Engineer: The target is the HMA domain-containing protein from Seleniivibrio, and the binder is a 73-residue minibinder.

Target sequence: MNCYYLQIEGMGFENGTVCVPCVFAFLKEIEKQKGVMSVRFLSMEKEFLVASEDPKPEKVKKRALEALKKAGLSLGKEFRLRSVRTCC

Starting binder: SSSRFTLYTEKDENGNIVAAANRDKETGEVRLIAQDKSDKNVLTPKEITEEEAEELKNASDDDFAEAAARILQ

Co-folded model of the target and the binder:
């Protein structure tokens, strides 16, 4: 099991706010992605913590981009993936 | 519009979200996140019973916050 931090743009984090429906929409879509075992929101850091079977960050990046596309379509918004990094 | 979602949030003294409930009126879906018992800095999806989900789904906008607060306790 591998651990990743995801930074996402377009959810208000840049302005010190949180778009709660955006967070929920992404949580819904990312938990459906292949290899994703769990997802959590780090409220203070405004990041997502993803546990995945994928050992390579590039595969997790692909899953995150697909989830963001689906969440964005659901809300009529565009989200951007700022970074994917391993927890260690 | 503003009527698509029914939202409830709980925040700590610094304005950080510690719990939330969201109802999407377009899909009928209700989801909750709350502080993890083992790590209060982490919010995780909260599993609710079918009865709790049905109550939240059918609640009026005024009743939603009260029901969500009770379920999140």
């Amino acid at each position: 099991m591998n651990c990743y931090y995801l930074q996402i743009e377009g959810m208000g984090f840049e302005n010190g706010t949180v778009c709660v429906p955006c967070v929920f929409a992404f949580l819904k879509e990312i938990e459906k992605q292949k290899g994703v075992m769990s997802v959590r929101f780090l409220s203070m850091e405004k990041e997502f913590l993803v546990a995945s079977e994928d050992p390579k960050p590039e595969k997790v990046k692909k899953r995150a981009l697909e989830a963001l596309k689906k969440a964005g379509l659901s809300l009529g918004k565009e989200f951007r993936l700022r970074s994917v990094r391993t927890c260690c | 519009s503003s009527s698509r979602f029914t939202l409830y949030t709980e925040k700590d003294e610094n304005g950080n979200i510690v719990a939330a409930a969201n109802r999407d009126k377009e899909t009928g879906e209700v989801r909750l996140i709350a502080q993890d018992k083992s790590d209060k800095n982490v919010l995780t999806p909260k599993e609710i019973t079918e009865e709790e989900a049905e109550e939240l789904k059918n609640a009026s906008d005024d009743d939603f916050a009260e029901a969500a607060a009770r379920i999140l306790q």

Structures and outcomes alike are in silico predictions, judged by a model's own score for the interface, and nothing here has been measured.

The first trial pairs two mutations in the binder, Asn16 to Lys and Asn22 to Leu. Asn16, in a loop, rests against the target's Met44; Asn22, on strand 2, lies against the target's Phe24. What outcome for binding would you anticipate?

Analyst: A decline, by the prediction, so the parent stays as it was. Lys16 now touches the target's Ser43 and Met44, and Leu22 reaches Pro21 as well as Phe24. Elsewhere, though, the binder's Arg4 loses its hydrogen bond to the side chain of Ser74, and its Leu7 loses Pro21. The local gains may be paid for by those losses, but the pair can't be split to say which mutation is responsible.

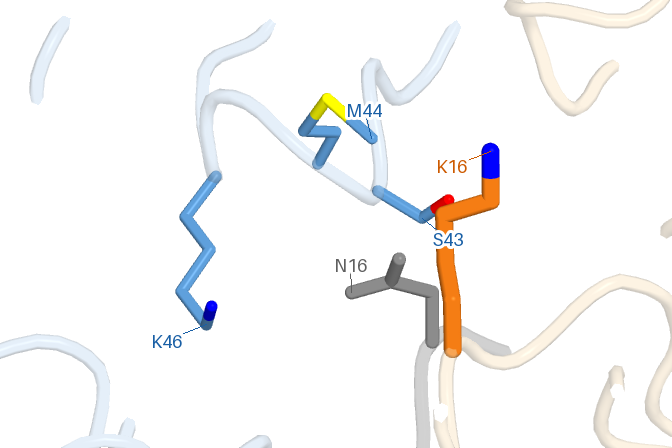
Close-up of Asn16 to Lys, with the old side chain gray, the new one orange, and the target's Ser43, Met44 and Lys46 blue. Here and below, any dashes link polar atoms that lie close in one sampled model; a bond that most other predictions lack is treated as absent in the text.

Engineer: Next is Leu43 to Lys, alone. Leu43 sits on strand 4 of the binder, where its backbone hydrogen-bonds with the backbone of the target's Phe41 and its side chain lies against Phe41 and Ser43. What's the effect on binding?

Analyst: Negative, and the predicted drop is large. The parent is unchanged. The model no longer settles on a placement for the binder, so there are no new contacts to read. A likely reason is that lysine puts a positive charge where an oily side chain had been lying against a phenylalanine.

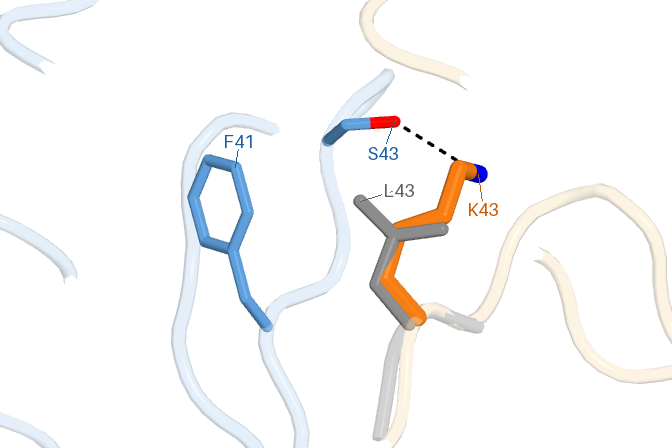
Close-up of Leu43 to Lys beside the target's Phe41 and Ser43.

Engineer: Now two mutations on strand 1 of the binder, Thr9 to Ala and Lys11 to Thr. Thr9 only grazes the target's Val20, and Lys11 has no lasting contact with the target. Does the pair undermine what the parent already does well?

Analyst: No, it is predicted to build on it. The improvement is plain, and both mutations are carried forward into a new parent. Neither Ala9 nor Thr11 makes a lasting contact with the target, so the contacts don't explain the gain, and the trial can't say which mutation matters.

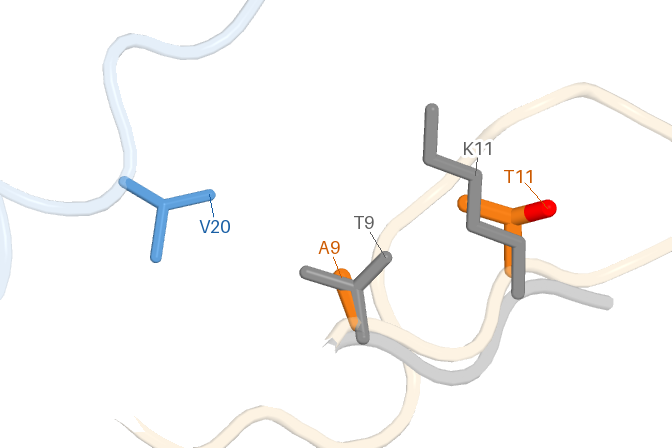
Close-up of Thr9 to Ala and Lys11 to Thr, with the target's Val20.

Engineer: On that new parent, take Ile33 to Val. Ile33 is on strand 3 of the binder and lies against the target's Phe24. What outcome would you anticipate?

Analyst: A decline, and a large one in the predictions, so the mutation is dropped. The modelled complex loses its well-defined arrangement. Valine is just as oily in kind but smaller, so the likely problem is a poorer fill against Phe24. That is a big effect for so small a change, and the contacts can't confirm the cause.

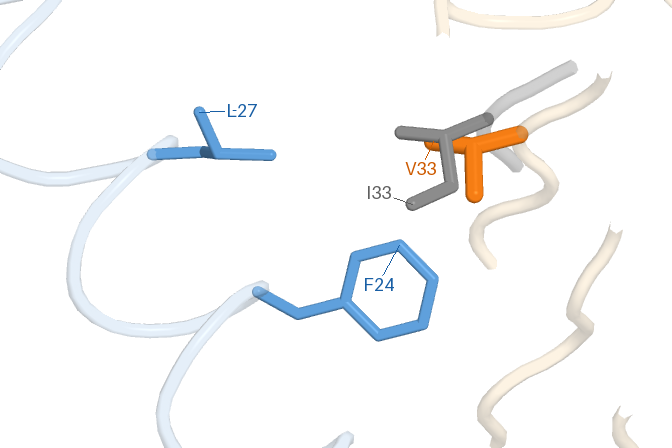
Close-up of Ile33 to Val near the target's Phe24 and Leu27.

Engineer: Arg4 to His and Asn41 to Gln come together next. Arg4, in a loop near the start of the binder, hydrogen-bonds to both the backbone and the side chain of the target's Ser74. Asn41, in the loop before strand 4, bonds to the target's Ser43, Met44 and Glu45 and also touches Met44. What's the effect?

Analyst: Negative, with a large predicted loss, and the parent stands. No reliable placement remains to show what His4 or Gln41 would do. Both original residues are rich in hydrogen bonds, and replacing them may disturb that network, but the trial doesn't separate the two.

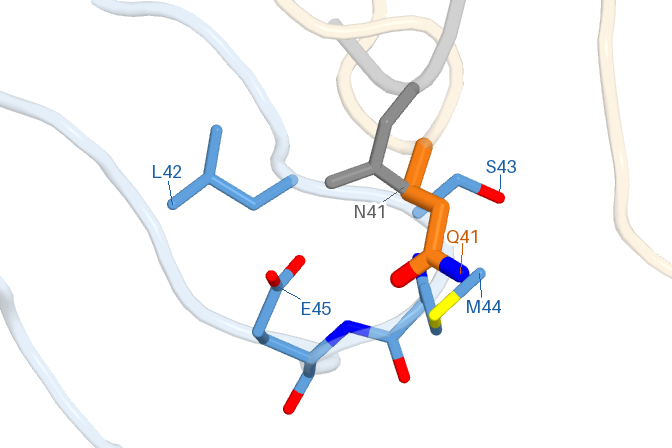
Close-up of Asn41 to Gln, laid onto the parent's pose, with the target's Leu42, Ser43, Met44 and Glu45.

Engineer: Arg4 again, this time to Lys, along with Arg31 to Gln. Arg31 is on strand 3 of the binder, lying against the target's Phe24 and Lys28 and forming a salt bridge with Glu31. Does this pair undermine what the parent does well?

Analyst: Yes, it's predicted to undermine it, plainly though not drastically, and the parent is kept. Lys4 holds its hydrogen bond to the backbone of Ser74 but loses the one to the side chain. Gln31 still touches Phe24 and bonds to its backbone, yet the contact with Lys28 and the salt bridge with Glu31 are gone. Glutamine has no charge to offer Glu31, which probably contributes, though Arg4's change may too.

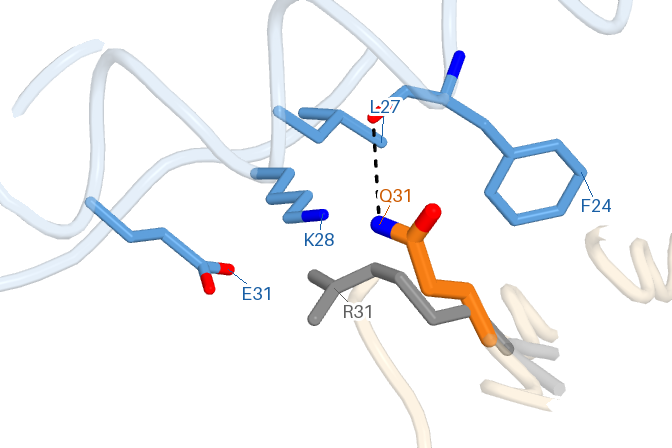
Close-up of Arg31 to Gln near the target's Phe24, Leu27, Lys28 and Glu31.

Engineer: Then Phe5 to Arg with Leu43 to Phe. Phe5, on strand 1 of the binder, rests on the target's Pro21 and Leu75; Leu43 keeps its place against Phe41 and Ser43. What would you anticipate for binding?

Analyst: A decline, predicted to be large, leaving the parent in place. The model gives no dependable pose, so neither new side chain can be assigned contacts. Arginine would bring charge to an oily patch formed by Pro21 and Leu75, which may be part of it, but the bulkier ring at position 43 could be just as much to blame.

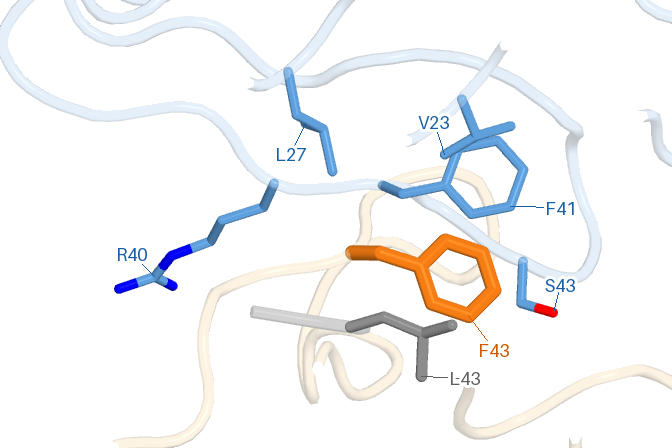
Close-up of Leu43 to Phe, laid onto the parent's pose, with the target's Val23, Leu27, Arg40, Phe41 and Ser43.

Engineer: A single mutation now, Thr44 to Trp. Thr44 is on strand 4 of the binder and touches the target's Arg40. What's the effect?

Analyst: Negative, a plain decline by the model's reckoning, so threonine stays in the parent. Trp44 still touches Arg40 and nothing new. The contacts don't explain the loss; they show only that a much larger aromatic side chain gains no extra partner on the target.

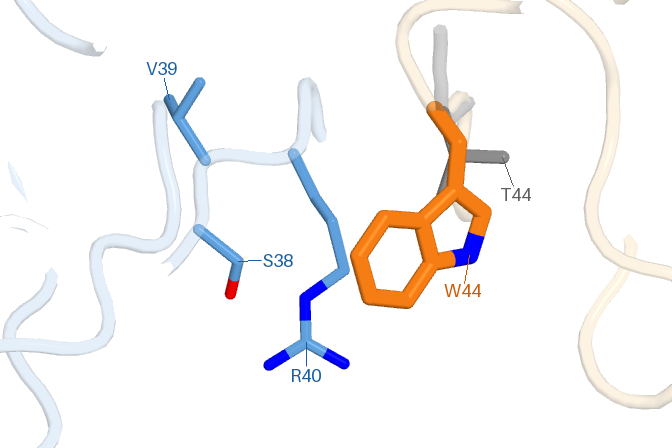
Close-up of Thr44 to Trp near the target's Ser38, Val39 and Arg40.

Engineer: Asn22 returns, now to Pro, paired with Glu29 to Asp. Asn22 lies against the target's Phe24, while Glu29, on strand 3 of the binder, touches Lys28 and forms a salt bridge with it. Does the pair undermine the parent's strengths?

Analyst: Yes, severely, according to the prediction, and the parent is retained. The binder loses its defined position on the target. Proline lacks the backbone hydrogen that strands use for pairing, so it is a probable culprit in strand 2. Aspartate keeps the negative charge on a shorter side chain, and its share of the loss is unknown.

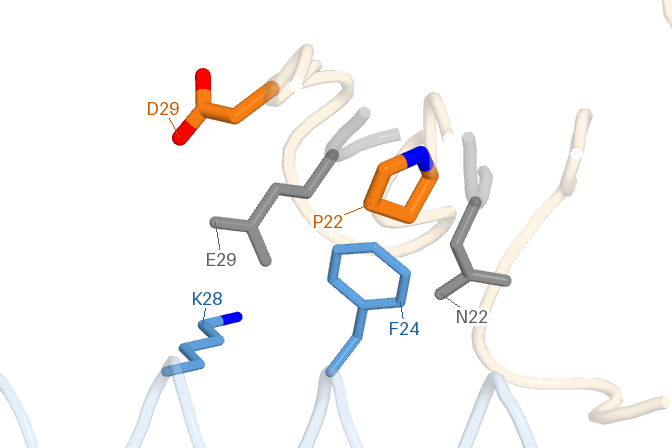
Close-up of Asn22 to Pro and Glu29 to Asp, with the target's Phe24 and Lys28.

Engineer: What about Arg31 to Tyr together with Leu43 to Phe? Arg31 has its salt bridge with the target's Glu31 and its contacts with Phe24 and Lys28, and Leu43 sits against Phe41 and Ser43. What outcome would you anticipate?

Analyst: A decline, again a large one as predicted, with no change to the parent. No trustworthy pose survives for comparison. Tyrosine could still offer an aromatic face to Phe24, but it can't supply the positive charge that pairs with Glu31. That may matter, though Phe43 is present as well and the two can't be told apart.

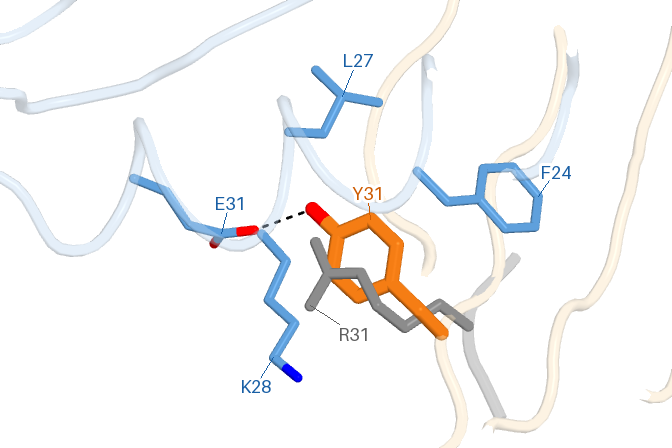
Close-up of Arg31 to Tyr near the target's Phe24, Leu27, Lys28 and Glu31.

Engineer: Next, Leu7 to Glu and Leu43 to Tyr. Leu7 is on strand 1 of the binder, against the target's Pro21, and Leu43 is in its usual spot by Phe41 and Ser43. The effect?

Analyst: Negative, and strongly so in the model, so both leucines remain. The predicted complex is no longer well defined. Glutamate swaps an oily side chain for a charged one beside Pro21, a likely source of trouble, but Tyr43 came with it and neither can be singled out.

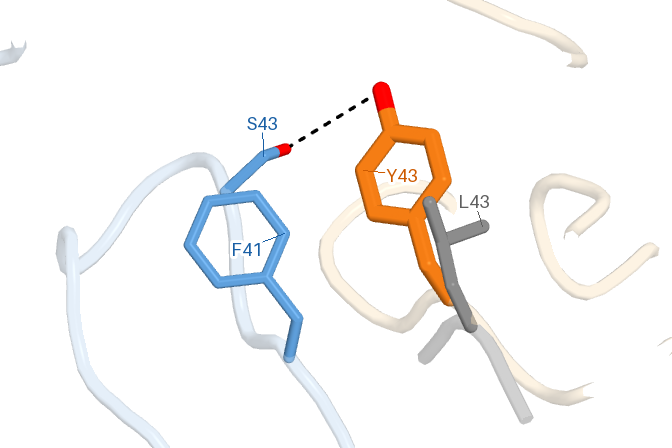
Close-up of Leu43 to Tyr beside the target's Phe41 and Ser43.

Engineer: Arg4 to Gln and Ile33 to Phe are tried together. Arg4 holds the target's Ser74 through two hydrogen bonds, and Ile33 lies against Phe24. Does this undermine what the parent does well?

Analyst: Yes, and the predicted damage is large; the parent carries on unchanged. The model can't place this variant reliably. Glutamine can still hydrogen-bond, but it is shorter than arginine and uncharged, while phenylalanine is bulkier than isoleucine. Either could be at fault.

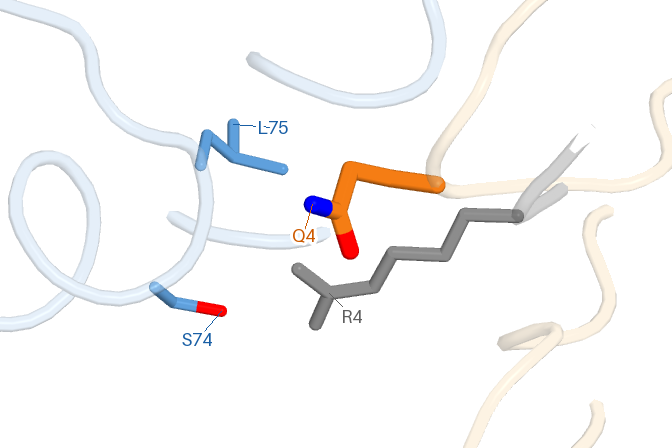
Close-up of Arg4 to Gln, laid onto the parent's pose, with the target's Ser74 and Leu75.

Engineer: Now Ile17 to Ser with Asn41 to Trp. Ile17, in the loop after strand 1 of the binder, touches the target's Val18, and its backbone hydrogen-bonds to Ser43. Asn41 has its bonds to Ser43, Met44 and Glu45. What would you anticipate?

Analyst: A decline, large by prediction, and neither mutation is kept. There is no settled pose to inspect. Serine gives up the oily surface facing Val18, and tryptophan can't reproduce asparagine's amide hydrogen bonds. Both are plausible causes, and the trial leaves them tangled.

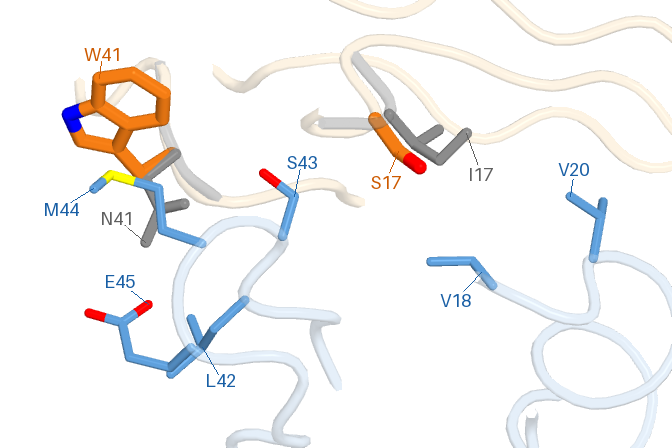
Close-up of Ile17 to Ser and Asn41 to Trp, with the target's Val18, Val20, Leu42, Ser43, Met44 and Glu45.

Engineer: Take Ile17 on its own, then, to Val. The old contacts are the same: Val18 through the side chain, Ser43 through the backbone. What's the effect?

Analyst: Negative, a plain predicted decline, and isoleucine stays. Val17 keeps both contacts, so the contact pattern doesn't account for the result. Valine's smaller oily surface may simply cover Val18 less well.

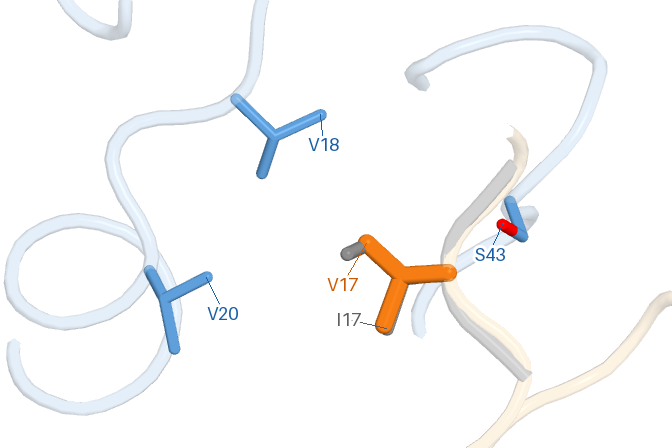
Close-up of Ile17 to Val near the target's Val18, Val20 and Ser43.

Engineer: Ala21 to Glu and Val42 to Leu come next. Ala21, on strand 2 of the binder, has only a marginal contact with the target's Phe24; Val42, on strand 4, lies against Arg40. Does the pair undermine the parent?

Analyst: Yes, it's expected to do so heavily, and the parent is untouched. The modelled binding arrangement falls apart. A charged, longer side chain near Phe24 is one possible reason, but the change at Val42 is not isolated, so its part stays open.

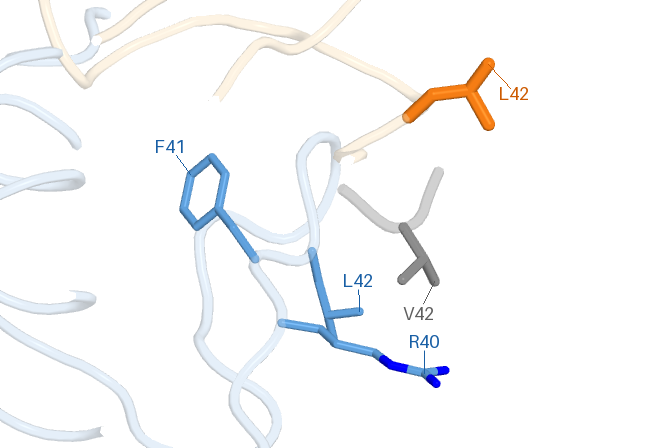
Close-up of Val42 to Leu, laid onto the parent's pose, with the target's Arg40, Phe41 and Leu42.

Engineer: Arg4 once more, by itself, to Thr. It still makes its two hydrogen bonds to the target's Ser74. What outcome would you anticipate?

Analyst: A decline, and a large predicted one, so arginine is kept. The binder has no clear placement left. Threonine is short and uncharged, and probably can't reach Ser74 as arginine does. With nothing else altered, this loss does belong to position 4.

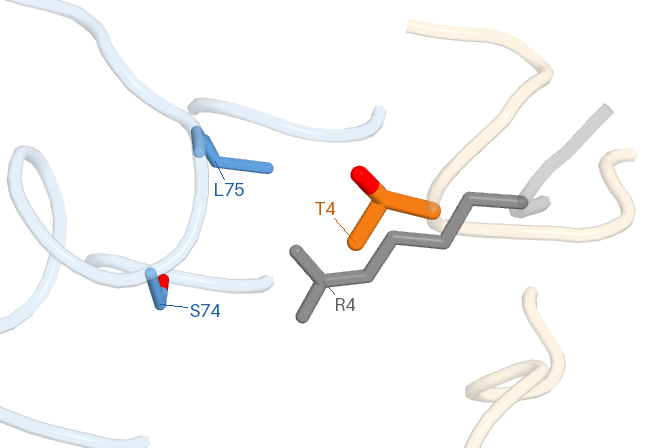
Close-up of Arg4 to Thr near the target's Ser74 and Leu75.

Engineer: And Asn22 to Ile, alone? Asn22 is the strand 2 residue lying against the target's Phe24. What's the effect on binding?

Analyst: Positive, with a large predicted gain, and the mutation becomes part of a new parent. Ile22 keeps Phe24 and adds Pro21. An oily side chain likely suits these two oily neighbours better than a polar amide does.

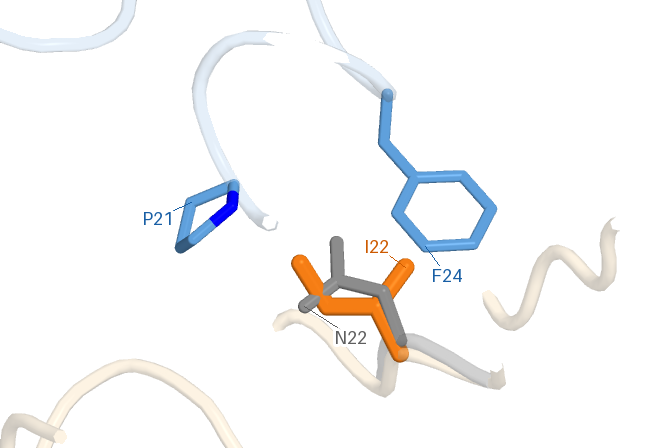
Close-up of Asn22 to Ile with the target's Pro21 and Phe24.

Engineer: Which design is the overall best, then?

Analyst: The one carrying Thr9 to Ala, Lys11 to Thr and Asn22 to Ile, predicted to be far better than the starting binder.

Final binder: SSSRFTLYAETDENGNIVAAAIRDKETGEVRLIAQDKSDKNVLTPKEITEEEAEELKNASDDDFAEAAARILQ

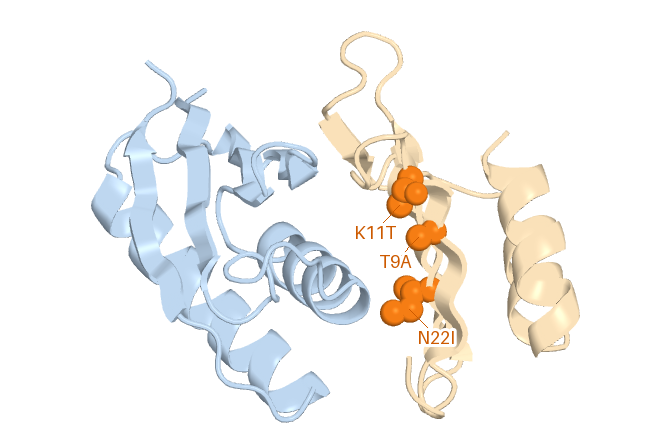
The whole final complex, with the target pale blue, the binder pale orange, and the side chains that differ from the start as orange spheres.

Engineer: What does this target want from a binder?

Analyst: The predictions favor oily side chains around the target's Pro21 and Phe24. Ile22 and Ile33 serve Phe24, and valine at 33 is too little. Leu7 and Phe5 cover Pro21, and charge there looks risky, though it was tried only alongside other mutations. Proline at 22 is best avoided in a strand, with the same caveat.

At the target's Phe41 and Ser43, leucine at position 43 is favored. Lysine fails there on its own; phenylalanine and tyrosine fared badly only in pairs. Isoleucine at 17 is preferred to valine beside Val18.

Polar contacts frame this oily center. Arg4 is favored for Ser74: threonine alone is a large loss, and no pair that replaced Arg4 did well. Arg31 and Glu29 answer the target's Glu31 and Lys28 with opposite charges, and Asn41 bonds near Ser43; the case for keeping these three rests on paired trials. Finally, extra bulk at Thr44 isn't favored, while positions 9 and 11 show that a predicted gain can come without any new contact to the target.